The target was holo-ACP synthase from Methanomicrobiales.

Target sequence: MDFMQISIGTDIVTIRRFNDIVNNEEYSFLQKNYSDNELDYCFSKENACSHLAGRFAGKEAVIKALYAYGLKPVAYKKIEILNDENGVPKVWIKVKSYEKLKTEISISHCEDKAIAFAIIYGVLEK

Starting minibinder: NLERLRQWLRYLQWRVEDTRAMIANGGYPGEDSPYYAYLYGQEDNIANDDPNDGYKPVPALIERLRSLLAQIEIVRRQIAEEERRQAQ

The predicted pose of the binder on its target:
Amino acid sequence: MDFMQISIGTDIVTIRRFNDIVNNEEYSFLQKNYSDNELDYCFSKENACSHLAGRFAGKEAVIKALYAYGLKPVAYKKIEILNDENGVPKVWIKVKSYEKLKTEISISHCEDKAIAFAIIYGVLEK
Amino acid sequence: NLERLRQWLRYLQWRVEDTRAMIANGGYPGEDSPYYAYLYGQEDNIANDDPNDGYKPVPALIERLRSLLAQIEIVRRQIAEEERRQAQ
Repeated sequence: MDFMQISIGTDIVTIRRFNDIVNNEEYSFLQKNYSDNELDYCFSKENACSHLAGRFAGKEAVIKALYAYGLKPVAYKKIEILNDENGVPKVWIKVKSYEKLKTEISISHCEDKAIAFAIIYGVLEK
Repeated sequence: NLERLRQWLRYLQWRVEDTRAMIANGGYPGEDSPYYAYLYGQEDNIANDDPNDGYKPVPALIERLRSLLAQIEIVRRQIAEEERRQAQ
């Protein structure tokens, strides 16, 4: 609690990979890596694959930030990324021992790629 | 467009079948579920401190099933309307 530690992570993914996953109905991959809330959101959108790709890049960015922080990774499904009422992505790491960490994320995309940037900060007790 | 709506319908139908399987298994993922392989696999270098991960109470699953069936009905209506529009 006495010191703030900050770590960052970034990742870029190709959206076409997720078109292939959806077109081939690879639902086991989706169920392993996304929460039900994330899947319901993404599939309700006009371009589900762009949203899936952005969240996957976000999860990768968070994993890299956790590693840089000196922490174990988590299952991708435990990194939940949902938009608030203003369309801003919010992220939660749904592991109780990490609940005091603050996590921020930004996601962007172009026609064929999605990129995400994650910041993790806060203090964990010994 | 019509292909997006059909993709969404297929996803919702898969969600219904997954939910029914969990209900039949008392709220736990079945052996065919990706969650079963994750929960009982050899990936122990991952932080996970929820002993009931993957479990969901059956009453909550019944509510999810009702919501999914209602969404399917809405999407089926949207597909039918779009098919009529394209057929004029």

Nothing was tested at the bench: all structures and effects on binding are computed predictions.

The first candidate, Asp44Glu in a binder loop, performed on a par with the starting design in silico. Either acidic side chain only grazed target Lys72, so the extra methylene apparently had little to engage. The starting design remained the template, the best design so far and the basis for the next change.

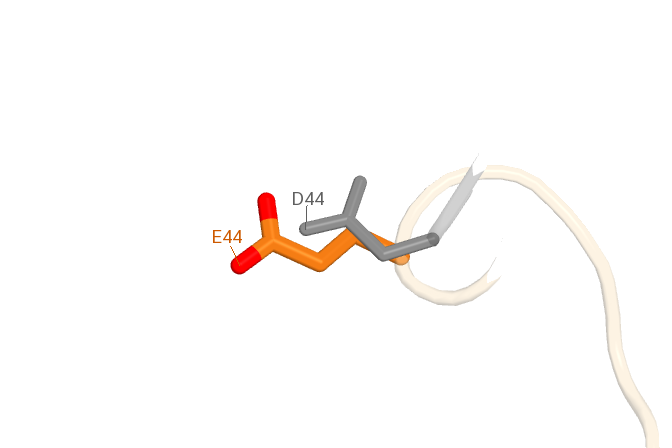
Asp44Glu is shown with the old side chain in gray and the new one in orange; target residues, blue in close-ups, are too distant to appear here. These views use one predicted model apiece and draw its polar contacts as dashes; the description keeps to bonds found in a majority of the models.

Ile46Val, in the same loop, was neither favored nor disfavored by the calculation and was not kept. Isoleucine lay against target Pro73 and Val74, whereas valine, one carbon smaller, reached only Val74. A smaller branched hydrophobic residue seemed sufficient here.

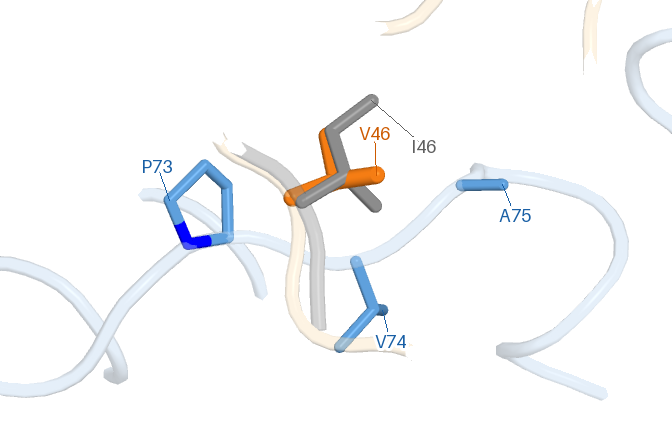
Ile46Val is shown beside target Pro73, Val74 and Ala75.

The loop change Ser33Asn outperformed the template in silico and was carried forward. Asparagine, like serine, made only marginal contact with target Gln31, but binder Tyr35 and Tyr38 now packed against target Lys32. The benefit may therefore have been indirect, arising from how the adjacent second helix settled on the target.

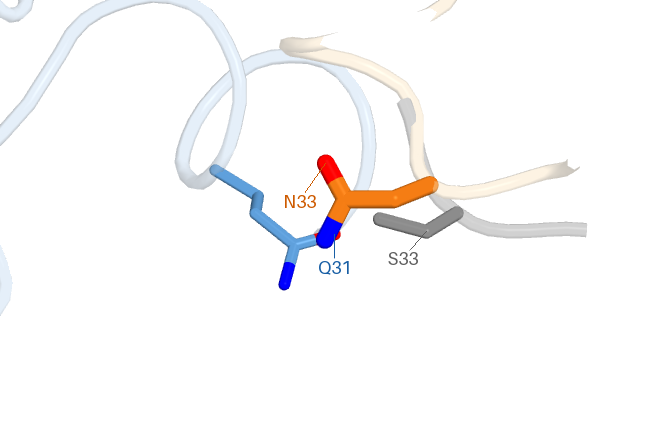
Ser33Asn is shown with target Gln31.

Pro34Asn, in the binder's second helix, was strongly disfavored by the calculation and discarded. Proline had rested on target Ser28, while asparagine merely brushed target Lys32. Binder Asp18 also lost its hydrogen bond to target Gln31, and binder Asp49 its packing on target Val95. The rigid proline ring plausibly provided both a compact contact and a backbone shape on which other contacts depended.

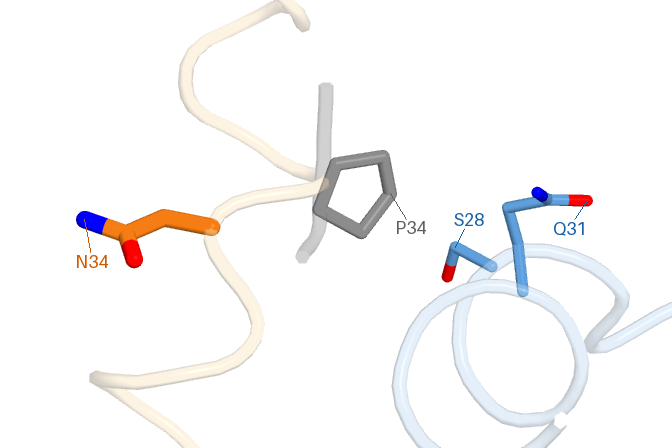
Pro34Asn is shown near target Ser28 and Gln31.

Asp18Lys + Asp49Ala, in the first helix and a loop respectively, underperformed by a wide margin in silico, and the template stood. Lysine did not reproduce the hydrogen bond from binder Asp18 to target Gln31. Alanine gave up all that Asp49 had supplied: packing on target Val95 and Lys96, and hydrogen bonds to the backbone of Lys96 and Ser97 and to the Ser97 side chain. Binder Tyr35 also left target Lys32. Both changes removed hydrogen-bond acceptors, and their shares of the penalty could not be separated.

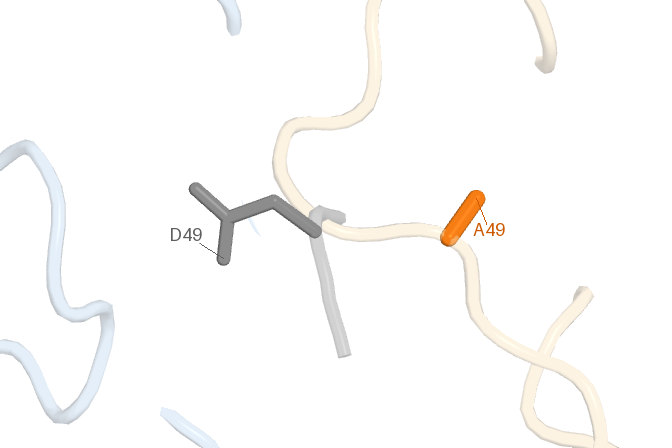
Asp49Ala is shown with the old binder laid onto the new pose and no target residue near enough to draw.

The calculation disfavored Gln7Gly, in the first helix, and it was dropped. Glutamine had packed on target Val22 and hydrogen-bonded to Asn23, whereas glycine had only a glancing contact with target Tyr27. The lost side chain probably accounted for the result, perhaps along with glycine's poor helix propensity.

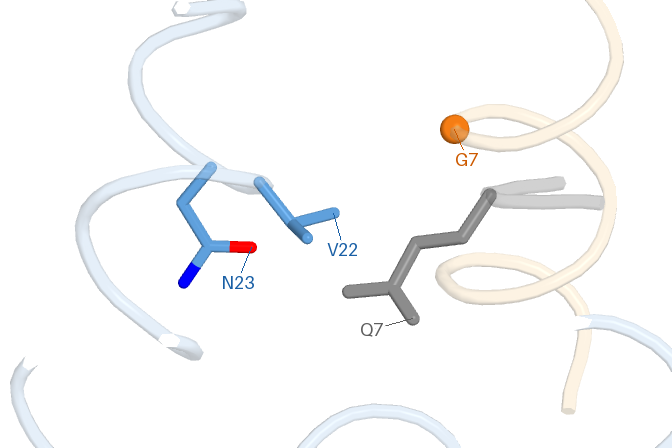
Gln7Gly is shown with target Val22 and Asn23.

Trp8Tyr + Asn33Ser, a first-helix change paired with a return to the original loop residue, underperformed in silico and was not adopted. Tryptophan had covered target Phe43 and Ser44; tyrosine packed on target Leu39, Asp40 and Phe43 and hydrogen-bonded to Asp40. Binder Tyr11 meanwhile exchanged target Phe43 for Leu30, and binder Arg15 lost its packing on target Asp36 and its salt bridge to Asp40. The restored serine had no stable target contact. Because this candidate undid an earlier gain, the tyrosine could not be assigned the blame.

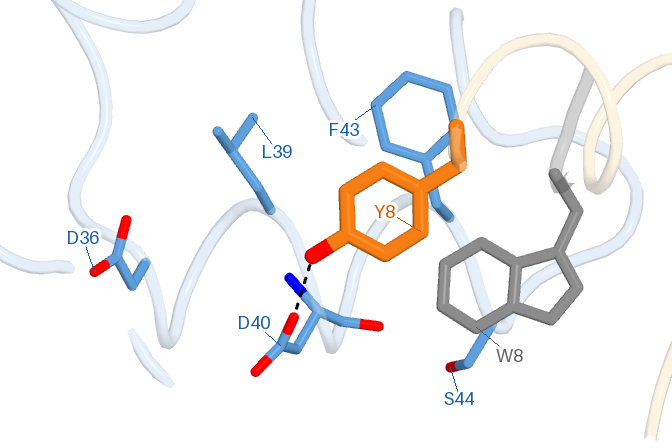
Trp8Tyr is shown among target Asp36, Leu39, Asp40, Phe43 and Ser44.

Ile46Val, now made on the Asn33 template, again made no appreciable difference to the calculation and was left out. Here isoleucine contacted target Pro73 and valine contacted target Val74, apparently an even trade between neighboring nonpolar residues.

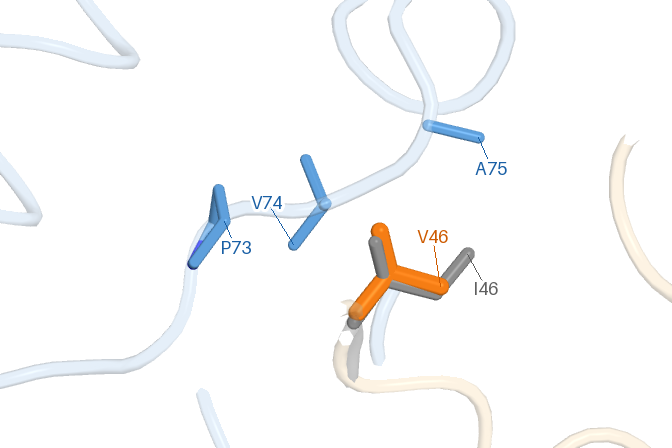
Ile46Val is shown against target Pro73, Val74 and Ala75.

Ala47Val + Gln78Met was favored by the calculation, and this candidate became the template. In the binder loop, Val47 preserved the backbone-to-backbone hydrogen bond with target Pro73 and the packing on Tyr98, while its added methyl groups reached target Val95. Binder Arg64 also gained a salt bridge to target Asp40. Position 78, in the third helix, had no lasting target contact with either residue. Fuller hydrophobic packing by valine was thus the likelier cause, although neither change was examined alone.

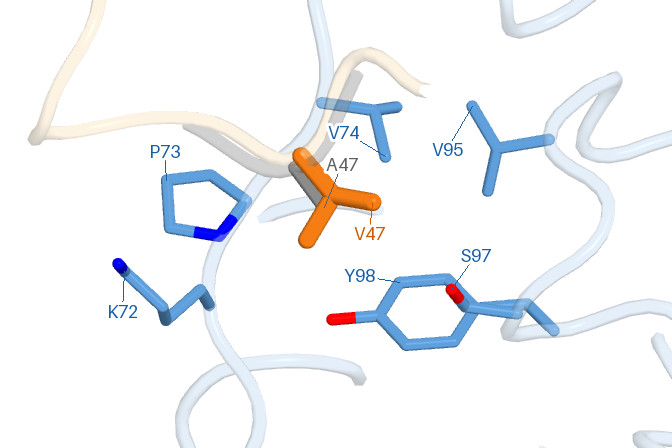
Ala47Val is shown with target residues including Pro73, Val95 and Tyr98.

With Leu39Val, in the binder's second helix, the candidate roughly matched the template in silico and did not replace it. Leucine had scarcely reached target Ala75 and valine made no stable contact, so there was presumably little to lose.

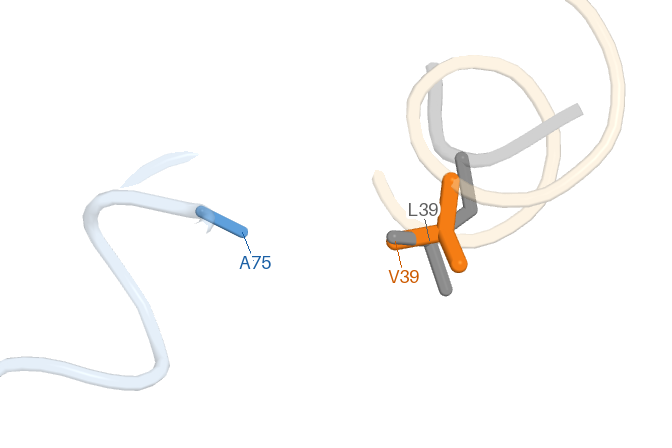
Binder Leu39Val is shown near target Ala75.

Tyr38Lys, in the same helix, underperformed in silico and was rejected. The tyrosine had packed against target Lys32 and Ala75, but lysine only skimmed Lys32. Binder Val47 gained target Lys72 while losing Tyr98, binder Ile46 lost target Pro73, and the bridge from binder Arg64 to target Asp40 disappeared. An aromatic ring can lie along a lysine's aliphatic stem, which probably suited this site better than a second positive charge.

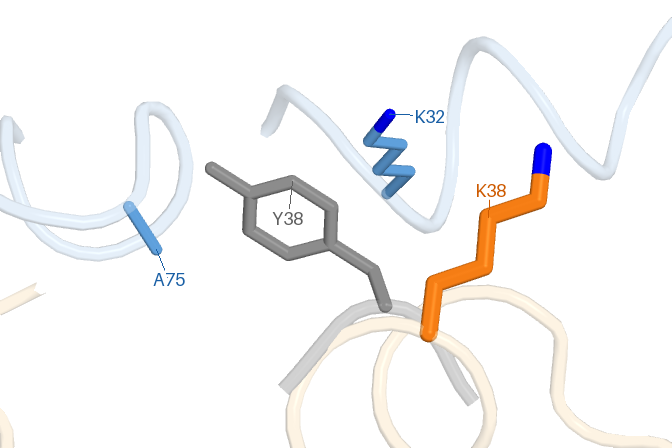
Tyr38Lys is shown with target Lys32 and Ala75.

The calculation disfavored the loop pair Ile46Phe + Asp49Trp, leaving the template as it was. Phenylalanine added target Ala75 to the existing Pro73 and Val74 contacts, but tryptophan retained none of the aspartate's interactions with target Val95, Lys96 and Ser97. Binder Asn48 partly filled in, packing on Val95 and hydrogen-bonding to Ser97. However, binder Val47 lost its backbone bond to target Pro73, and binder Tyr38 its contact with Ala75. Loss of the aspartate network was a plausible cause, though the bulk of either new ring could have contributed.

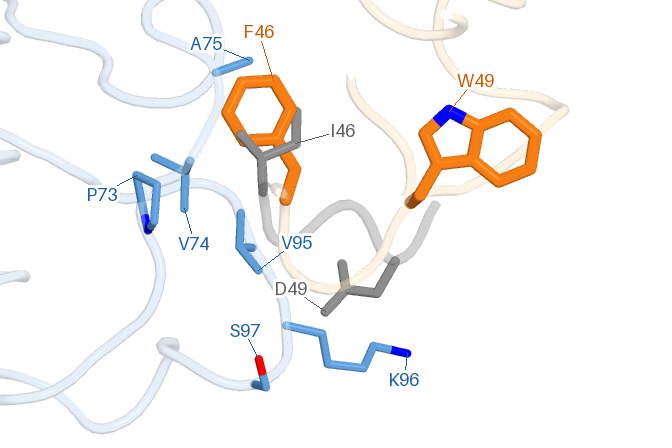
Ile46Phe + Asp49Trp is shown with target Pro73 to Ala75 and Val95 to Ser97.

Arg10His, in the first helix, was essentially neutral in the calculation and was not retained. Arginine's packing and salt bridge with target Glu25 gave way to a histidine hydrogen bond to the same residue, suggesting that a polar partner could serve without a full positive charge.

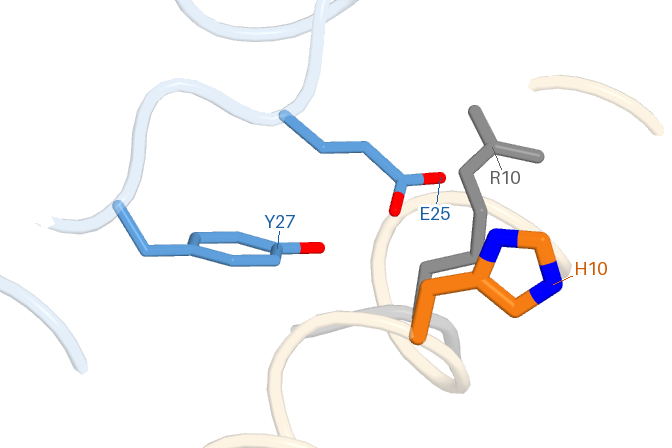
Arg10His is shown beside target Glu25 and Tyr27.

The loop change Asn33Asp came out about level with the template in silico, so asparagine stayed. Aspartate formed a hydrogen bond to target Gln31, which asparagine had hardly touched. The contacts did not explain why this brought no advantage.

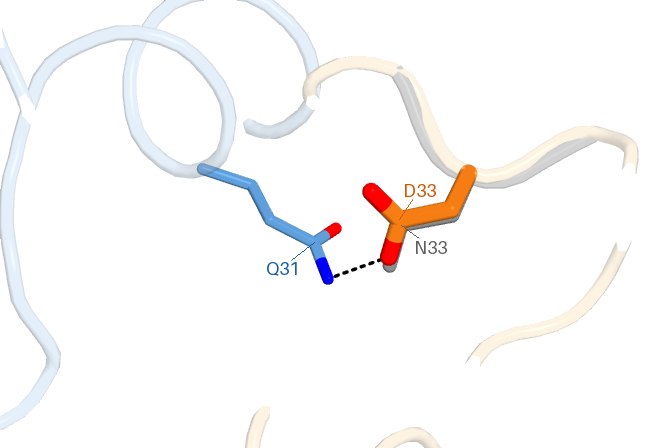
Asn33Asp is shown with target Gln31.

Arg4Trp, near the start of the first helix, outperformed the template in silico and was incorporated. Arginine had hydrogen-bonded to the backbone of target Ser44 and packed on Glu46. Tryptophan instead bonded to the backbone of target Phe43 and Lys45 and lay across Ser44, Lys45 and Glu46. Its broad ring probably offered more packing surface where the target helix gives way to a loop, while still providing a hydrogen-bond donor.

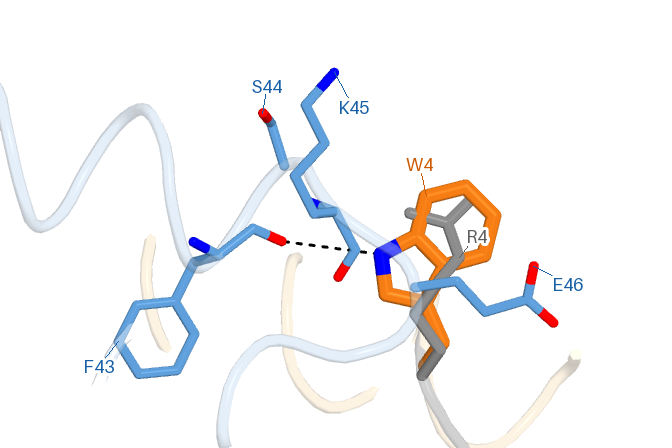
Arg4Trp is shown with target Phe43, Ser44, Lys45 and Glu46.

Arg10Lys + Pro34Tyr, in the first and second helices, was disfavored by the calculation and set aside. Lysine maintained the salt bridge to target Glu25, but tyrosine lost proline's contact with target Ser28 and found no stable substitute. Binder Tyr11 lost its backbone hydrogen bond to target Tyr27, and binder Tyr35 its packing on target Ala75 and Lys77. Given the Pro34Asn result, removal of the proline was the more probable cause, though it was not isolated here.

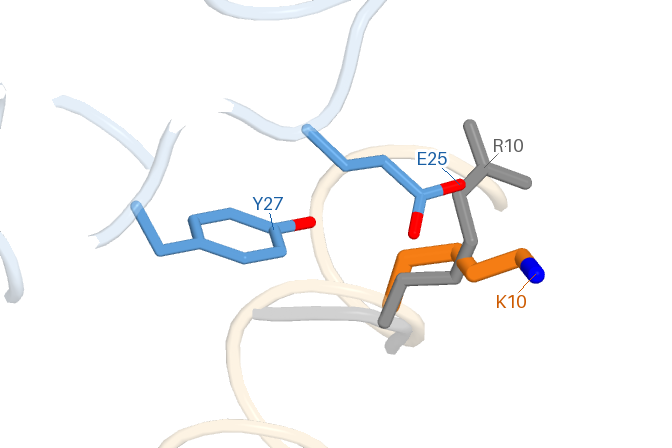
Arg10Lys is shown near target Glu25 and Tyr27.

The best design overall carried Arg4Trp + Ser33Asn + Ala47Val + Gln78Met. It far outperformed the starting design in silico, and its interface was predicted with confidence.

Final sequence: NLEWLRQWLRYLQWRVEDTRAMIANGGYPGEDNPYYAYLYGQEDNIVNDDPNDGYKPVPALIERLRSLLAQIEIVRRMIAEEERRQAQ

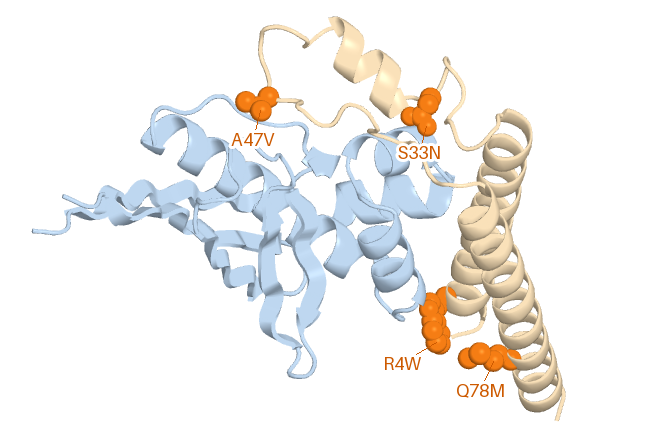
The final complex is shown with the target in pale blue, the binder in pale orange and the side chains that differ from the start as orange spheres.

Taken together, the predictions favored a first helix that combined aromatic packing with polar contacts. Tryptophan was preferred to arginine at binder position 4, against target residues 43 to 46, and glutamine to glycine at position 7, against target Val22 and Asn23. Binder Trp8, Tyr11 and Trp14 supplied further aromatic surface, and Asp18 bonded to target Gln31. Binder Arg15, Lys56 and Arg64 met the acidic target pair Asp36 and Asp40, while binder Asp53 paired with target Lys78. None of these supporting residues was varied alone.

Elsewhere in the binder, the predictions favored asparagine or aspartate at position 33, proline at 34 and tyrosine at 38. Paired changes also pointed, less directly, to valine at 47 against target Val95 and Tyr98, and to aspartate at 49 as an acceptor for target Lys96 and Ser97. Binder positions 39, 44 and 46 tolerated conservative changes, and position 10 accepted histidine as a partner for target Glu25. The changes to avoid, according to the calculation, were replacing Pro34, stripping the side chain from position 7, placing lysine at 38 beside target Lys32, and probably giving up Asp49 for a nonpolar residue, whether small or bulky.